The target is a GIY-YIG domain-containing protein from Alteromonadaceae.

Target sequence: MAKSITAKGGNTHQRNTNNHWYLYLVENKLGQIYTGITTDPLRRIAQHRGELAGGAKALKGKAPLSYRAIFEVENKSQAAKLECAVKRLSRQQKNAIISKGKLGERHCIKTQFQSKTA

Starting binder: SEENEENDEKIEELILLLMIILKLQDSGLMSDEEFDRRFDAILAAMEAINGGGDEDDDDEEEYDD

All structures and binding effects described here are computed predictions, not laboratory measurements.

Q: Binder L18, in helix 1, rests against target L82, while loop residue E55 has no regular partner. What do L18->E and E55->D do together?

A: They are predicted to diminish binding sharply. No reliable binding pose emerges, plausibly because a charged group is costly to bury against leucine.

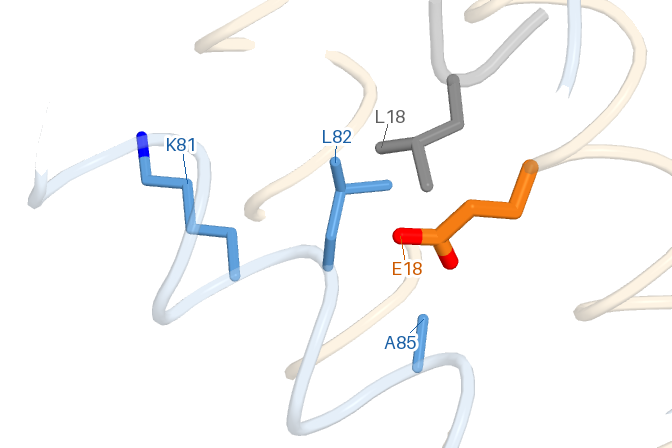
L18->E near target K81, L82 and A85, with the old side chain gray, the new one orange and target residues blue. Each close-up shows one of several predicted models, with close polar atoms joined by dashes; some don't hold up in repeat predictions, and the text doesn't count them.

Q: Binder N50, in helix 2, hydrogen-bonds to target Q93 and the R88 backbone; E60 grazes target Y34. What about N50->H with E60->Y?

A: This mutant is inferior by the score. H50 lies against target S90 and Q93 without those hydrogen bonds, and Y60 stays peripheral. Binder D57 also loses its bonds to target T35, so lost polar pairing may be responsible.

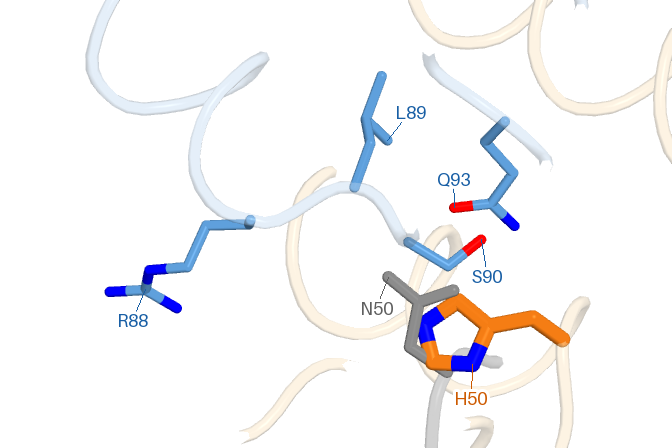
N50->H beside target R88, S90 and Q93.

Q: Binder L22, in helix 1, touches target Q78, K81 and L82. Loop residue D57 lies along target I33 to T35, hydrogen-bonding to T35 and forming salt bridges with K87 and K94. How do L22->N and D57->I fare?

A: Predicted binding diminishes. N22 keeps only target Q78, and I57 meets target Q32 and I33. Lost nonpolar contact at 22 may matter, though the loop's polar links vanish too.

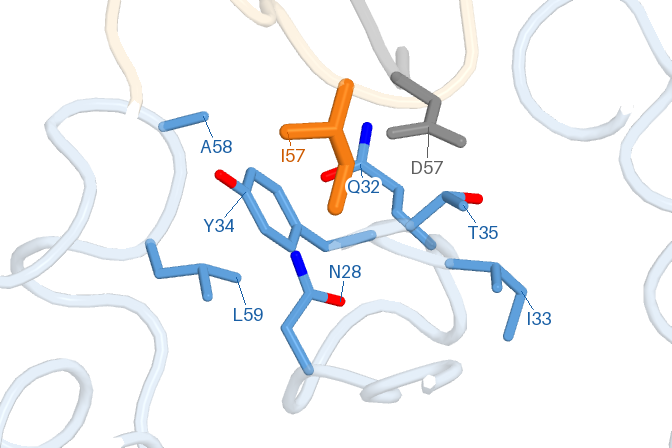
D57->I near target Q32, I33, Y34 and T35.

Q: Binder M46, in helix 2, sits against target A85 and R88; terminal D65 skims target W21 and T39. What follows from M46->D and D65->S?

A: The mutant is far inferior by the score and cannot be placed confidently on the target. A short, charged aspartate probably substitutes poorly for methionine's nonpolar surface, even near an arginine.

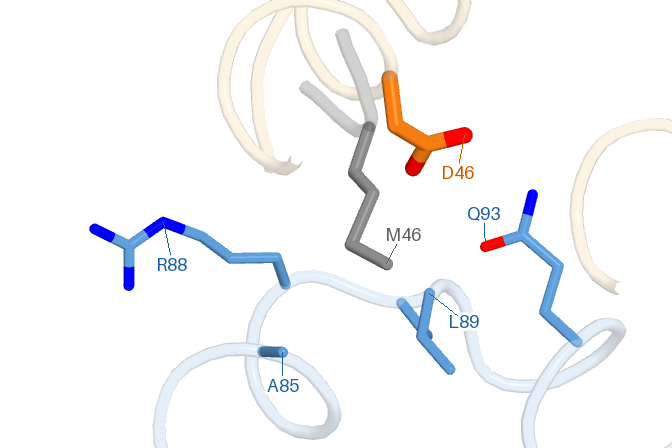
M46->D overlaid on the parent's pose, with target A85, R88 and L89.

Q: Suppose we make L22->R and D59->W. Binder L22 contacts target Q78, K81 and L82, and D59 only brushes target K87. What happens?

A: Modelled binding diminishes greatly, and no dependable pose is found. Arginine may be too long and polar for this spot, and it would bring positive charge near target K81.

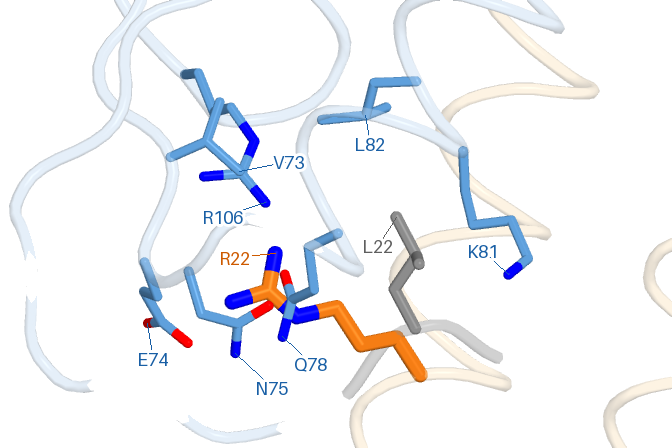
L22->R overlaid on the parent's pose, with target Q78, K81 and L82.

Q: Binder D26, in helix 1, hardly reaches target N75 and Q78, and D65 is as marginal at target W21 and T39. What do you expect from D26->R and D65->Q?

A: The pair is predicted to boost binding, and this mutant becomes the parent sequence. R26 lies against target E74 and Q78, forming a salt bridge and a hydrogen bond respectively, despite the like charge of target R106 nearby. Q65 stays marginal, so the longer reach at 26 is the likelier cause.

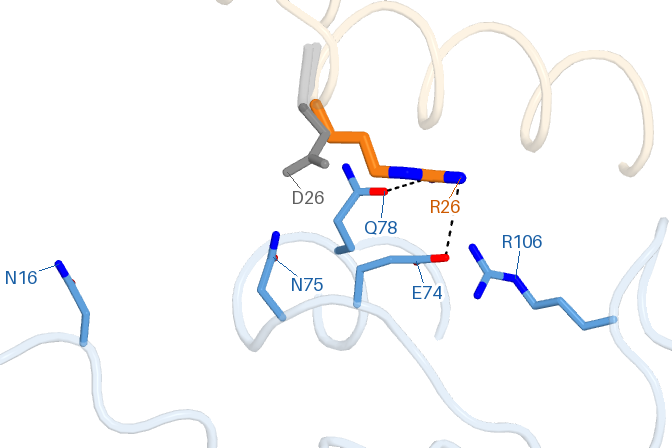
D26->R among target E74, Q78 and R106.

Q: In this parent sequence, binder E12 forms a salt bridge from helix 1 to target K100, and D56 has no lasting contact. How about E12->L with D56->T?

A: By the score, the result is much inferior. Neither new residue holds on to the target, which suggests that the lost charge pair matters.

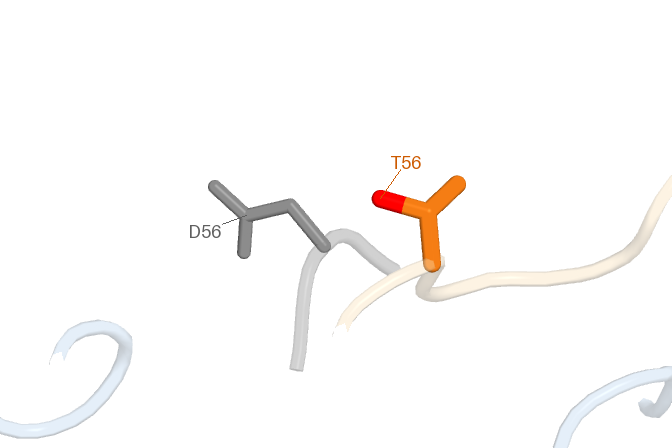
D56->T, with the parent overlaid on the mutant's pose and no target residue close enough to draw.

Q: Binder D8 grazes target Q92 and Q93. D64, in helix 3, hydrogen-bonds to target T38 and the T39 backbone and pairs with R43. Where do D8->S and D64->W lead?

A: They are predicted to diminish binding. Neither replacement finds a steady partner, and losing aspartate's polar links at 64 is a reasonable explanation.

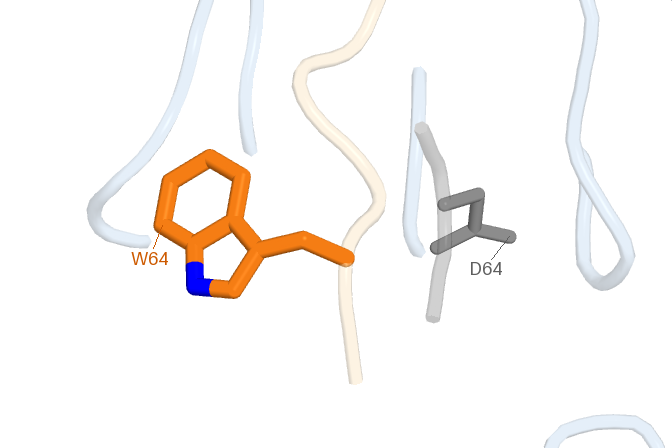
D64->W, with the parent overlaid on the mutant's pose and no target residue within drawing range.

Q: Binder I15, in helix 1, leans on target L103, with D8 at the fringe of target Q92 and Q93. What comes of D8->Q and I15->K?

A: Predicted binding diminishes steeply. The binder adopts a different pose, with K15 against target R88 and S90 and Q8 unengaged. Lysine's charge probably suits the nonpolar L103 patch poorly.

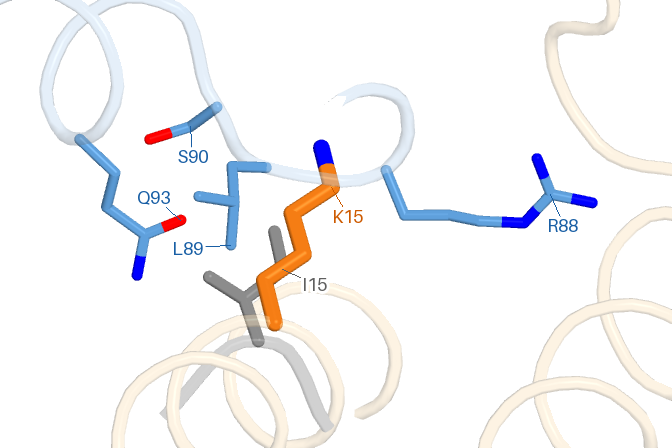
I15->K by target R88, L89 and S90, with the parent overlaid on the mutant's pose.

Q: Binder R26 engages target E74 and Q78, whereas E62 now has no consistent partner. What if we introduce R26->S and E62->R?

A: The mutant is inferior to the parent sequence by the score. S26 scarcely reaches target Q78, and R62 finds no stable contact. Serine seems too short to span the gap.

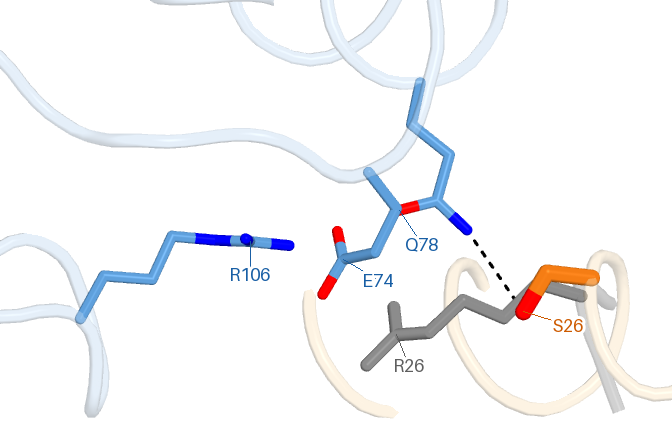
R26->S with target E74, Q78 and R106.

Q: Consider R26->H, at that same site, with D57->I. Binder D57 currently touches target Y34, bonds to the T35 backbone and pairs with K94. Which way does this go?

A: Predicted binding is about unchanged, and the parent sequence stays. H26 still rests on target E74 and Q78, so reach may count for more than charge. I57 meets target Y34, A58 and L59, while binder D56 picks up target I33 and R91, perhaps offsetting the lost bonds.

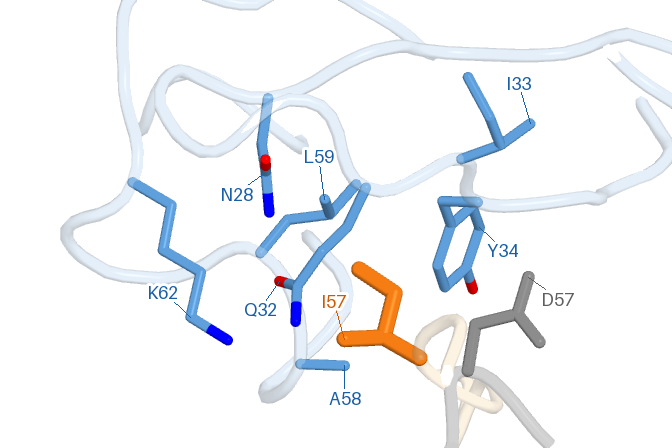
D57->I beside target Y34, A58 and L59.

Q: Binder F39, in helix 2, covers target K81 and C84; loop residue D58 lacks a steady contact. What is the effect of F39->L and D58->V?

A: These mutations are predicted to diminish binding substantially. L39 retains target K81 but loses C84, while the V58 backbone bonds to target K87. Leucine may fill this space less well than an aromatic ring.

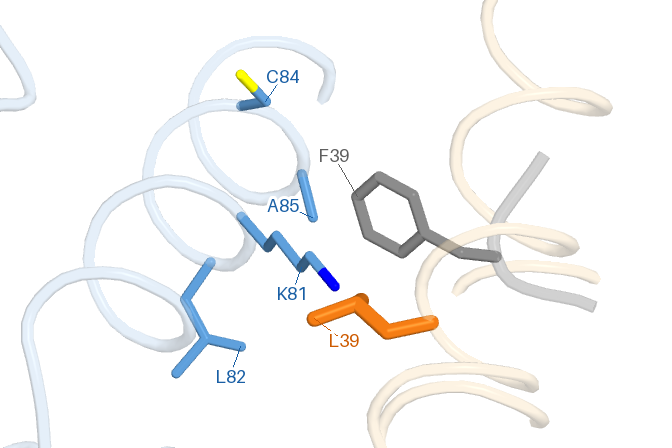
F39->L near target K81, C84 and A85.

Q: Binder M46 now touches target A85, R88 and L89, and E62 remains unpartnered. How does a mutant with M46->I and E62->G compare?

A: It is superior by the score and becomes the parent sequence. The pose shifts: I46 touches only target R88, G62 stays free, and binder E55 gains hydrogen bonds to target T35 and contact with K87. The repositioned loop may explain the gain, but neither mutation can be credited alone.

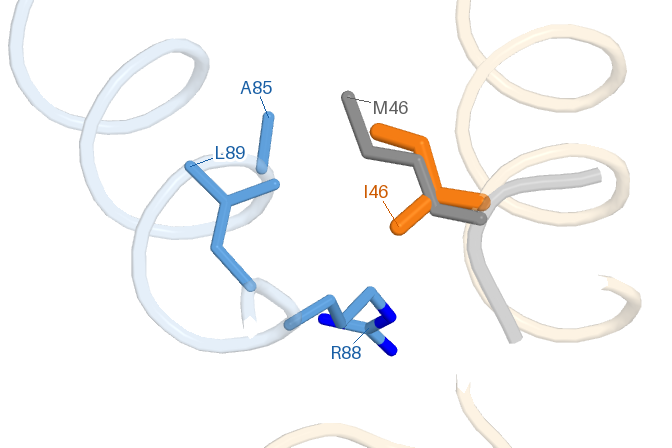
M46->I alongside target A85, R88 and L89.

Q: Binder I15 contacts target L103, and F39 contacts target K81 and C84. What do I15->F and F39->Y bring?

A: The score is roughly level, so neither is kept. F15 spreads over target A85, V86, L89 and L103. Y39 bonds to the backbone of target K81 but leaves C84, and binder D36 loses its salt bridge to K81. Gains and losses may cancel.

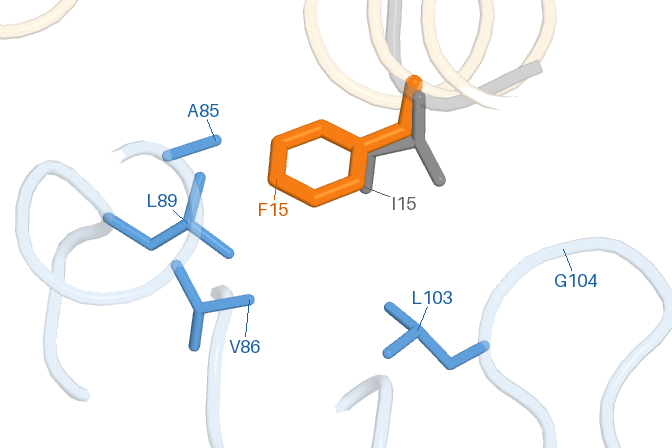
I15->F among target A85, V86, L89 and L103.

Q: Binder L22 now rests on target Q78 and bonds to it through its own backbone; G52 just skims target R88. What about L22->Q with G52->S?

A: This pair is markedly inferior by the score. Q22 still touches target Q78 and bonds to its backbone, while S52 has no regular partner. The contacts do not explain so large a drop, though position 22 may need to stay nonpolar.

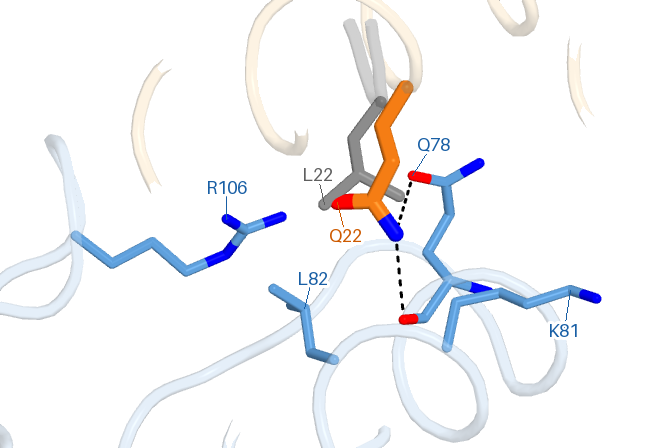
L22->Q near target Q78, K81 and L82.

Q: Binder I11, in helix 1, nestles against target L89 and Q93. E61, in helix 3, touches target I37 near the like-charged E83. How do I11->L and E61->D turn out?

A: Conservative as they look, they are predicted to diminish binding severely. With no trustworthy pose the cause is uncertain, but isoleucine's shape or glutamate's length may matter.

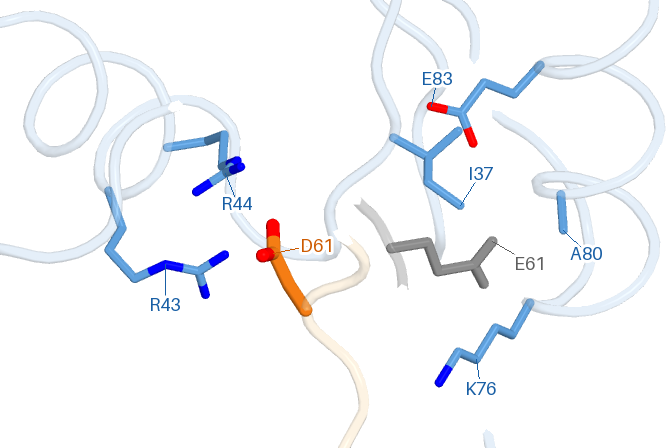
E61->D overlaid on the parent's pose, with target I37, K76 and E83.

Q: Binder E12 and D58 form salt bridges with target K100 and K87, respectively. What results from E12->D and D58->W?

A: Modelled binding hardly moves, and the parent sequence is retained. D12 preserves its bridge, suggesting that either acid serves, and W58 lies against target K87. In the binder's loop, D54 gains target K94 as E55 loses target T35 and K87, possibly an even trade.

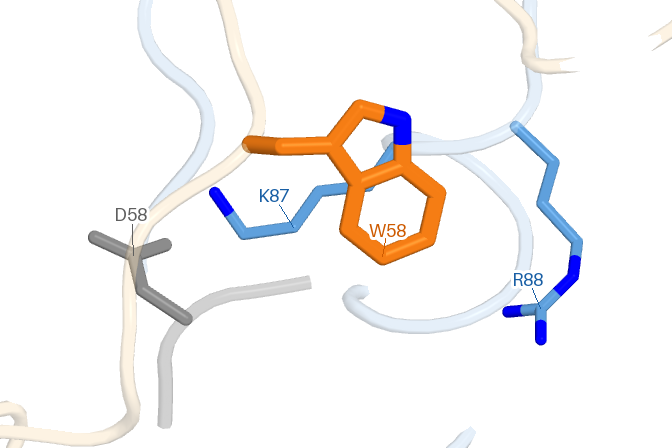
D58->W by target K87 and R88, with the parent overlaid on the mutant's pose.

The best design overall carries D26->R, M46->I, E62->G and D65->Q. It is far superior to the start by the score, and its interface is predicted with confidence.

Final binder: SEENEENDEKIEELILLLMIILKLQRSGLMSDEEFDRRFDAILAAIEAINGGGDEDDDDEEGYDQ

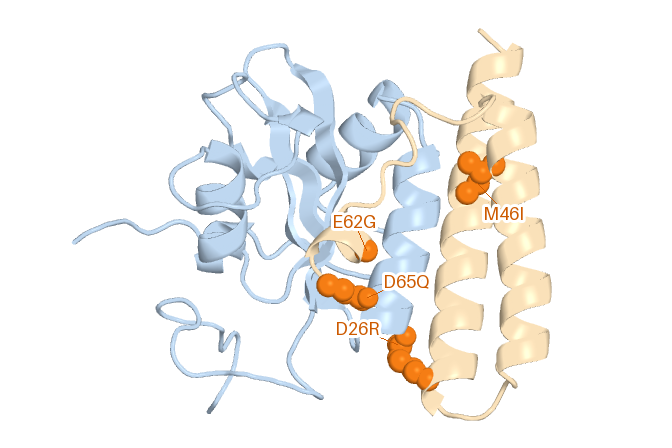
The final complex, with the target pale blue, the binder pale orange and side chains that differ from the start as orange spheres.

What, then, does this target want? The predictions favor a nonpolar binder face, built from I11, I15, L18, M19, L22, F39, L43 and I46, against the target's Q78 to R88 helix, L89 and L103. They lean toward an aromatic ring at 39, and position 15 appears to accept one too.

Around that face, they favor an acid at binder 12 for target K100, arginine or perhaps histidine at 26 to reach target E74 and Q78, and asparagine at 50 for target R88 and Q93. The binder's acidic loop complements target K87 and K94, though its individual contacts seem exchangeable.

Because the mutations come in pairs, these preferences are inferences. The predictions argue against charges at binder 15, 18 and 46, polar residues at 22, short side chains at 26, and giving up the acids at 12 and 64.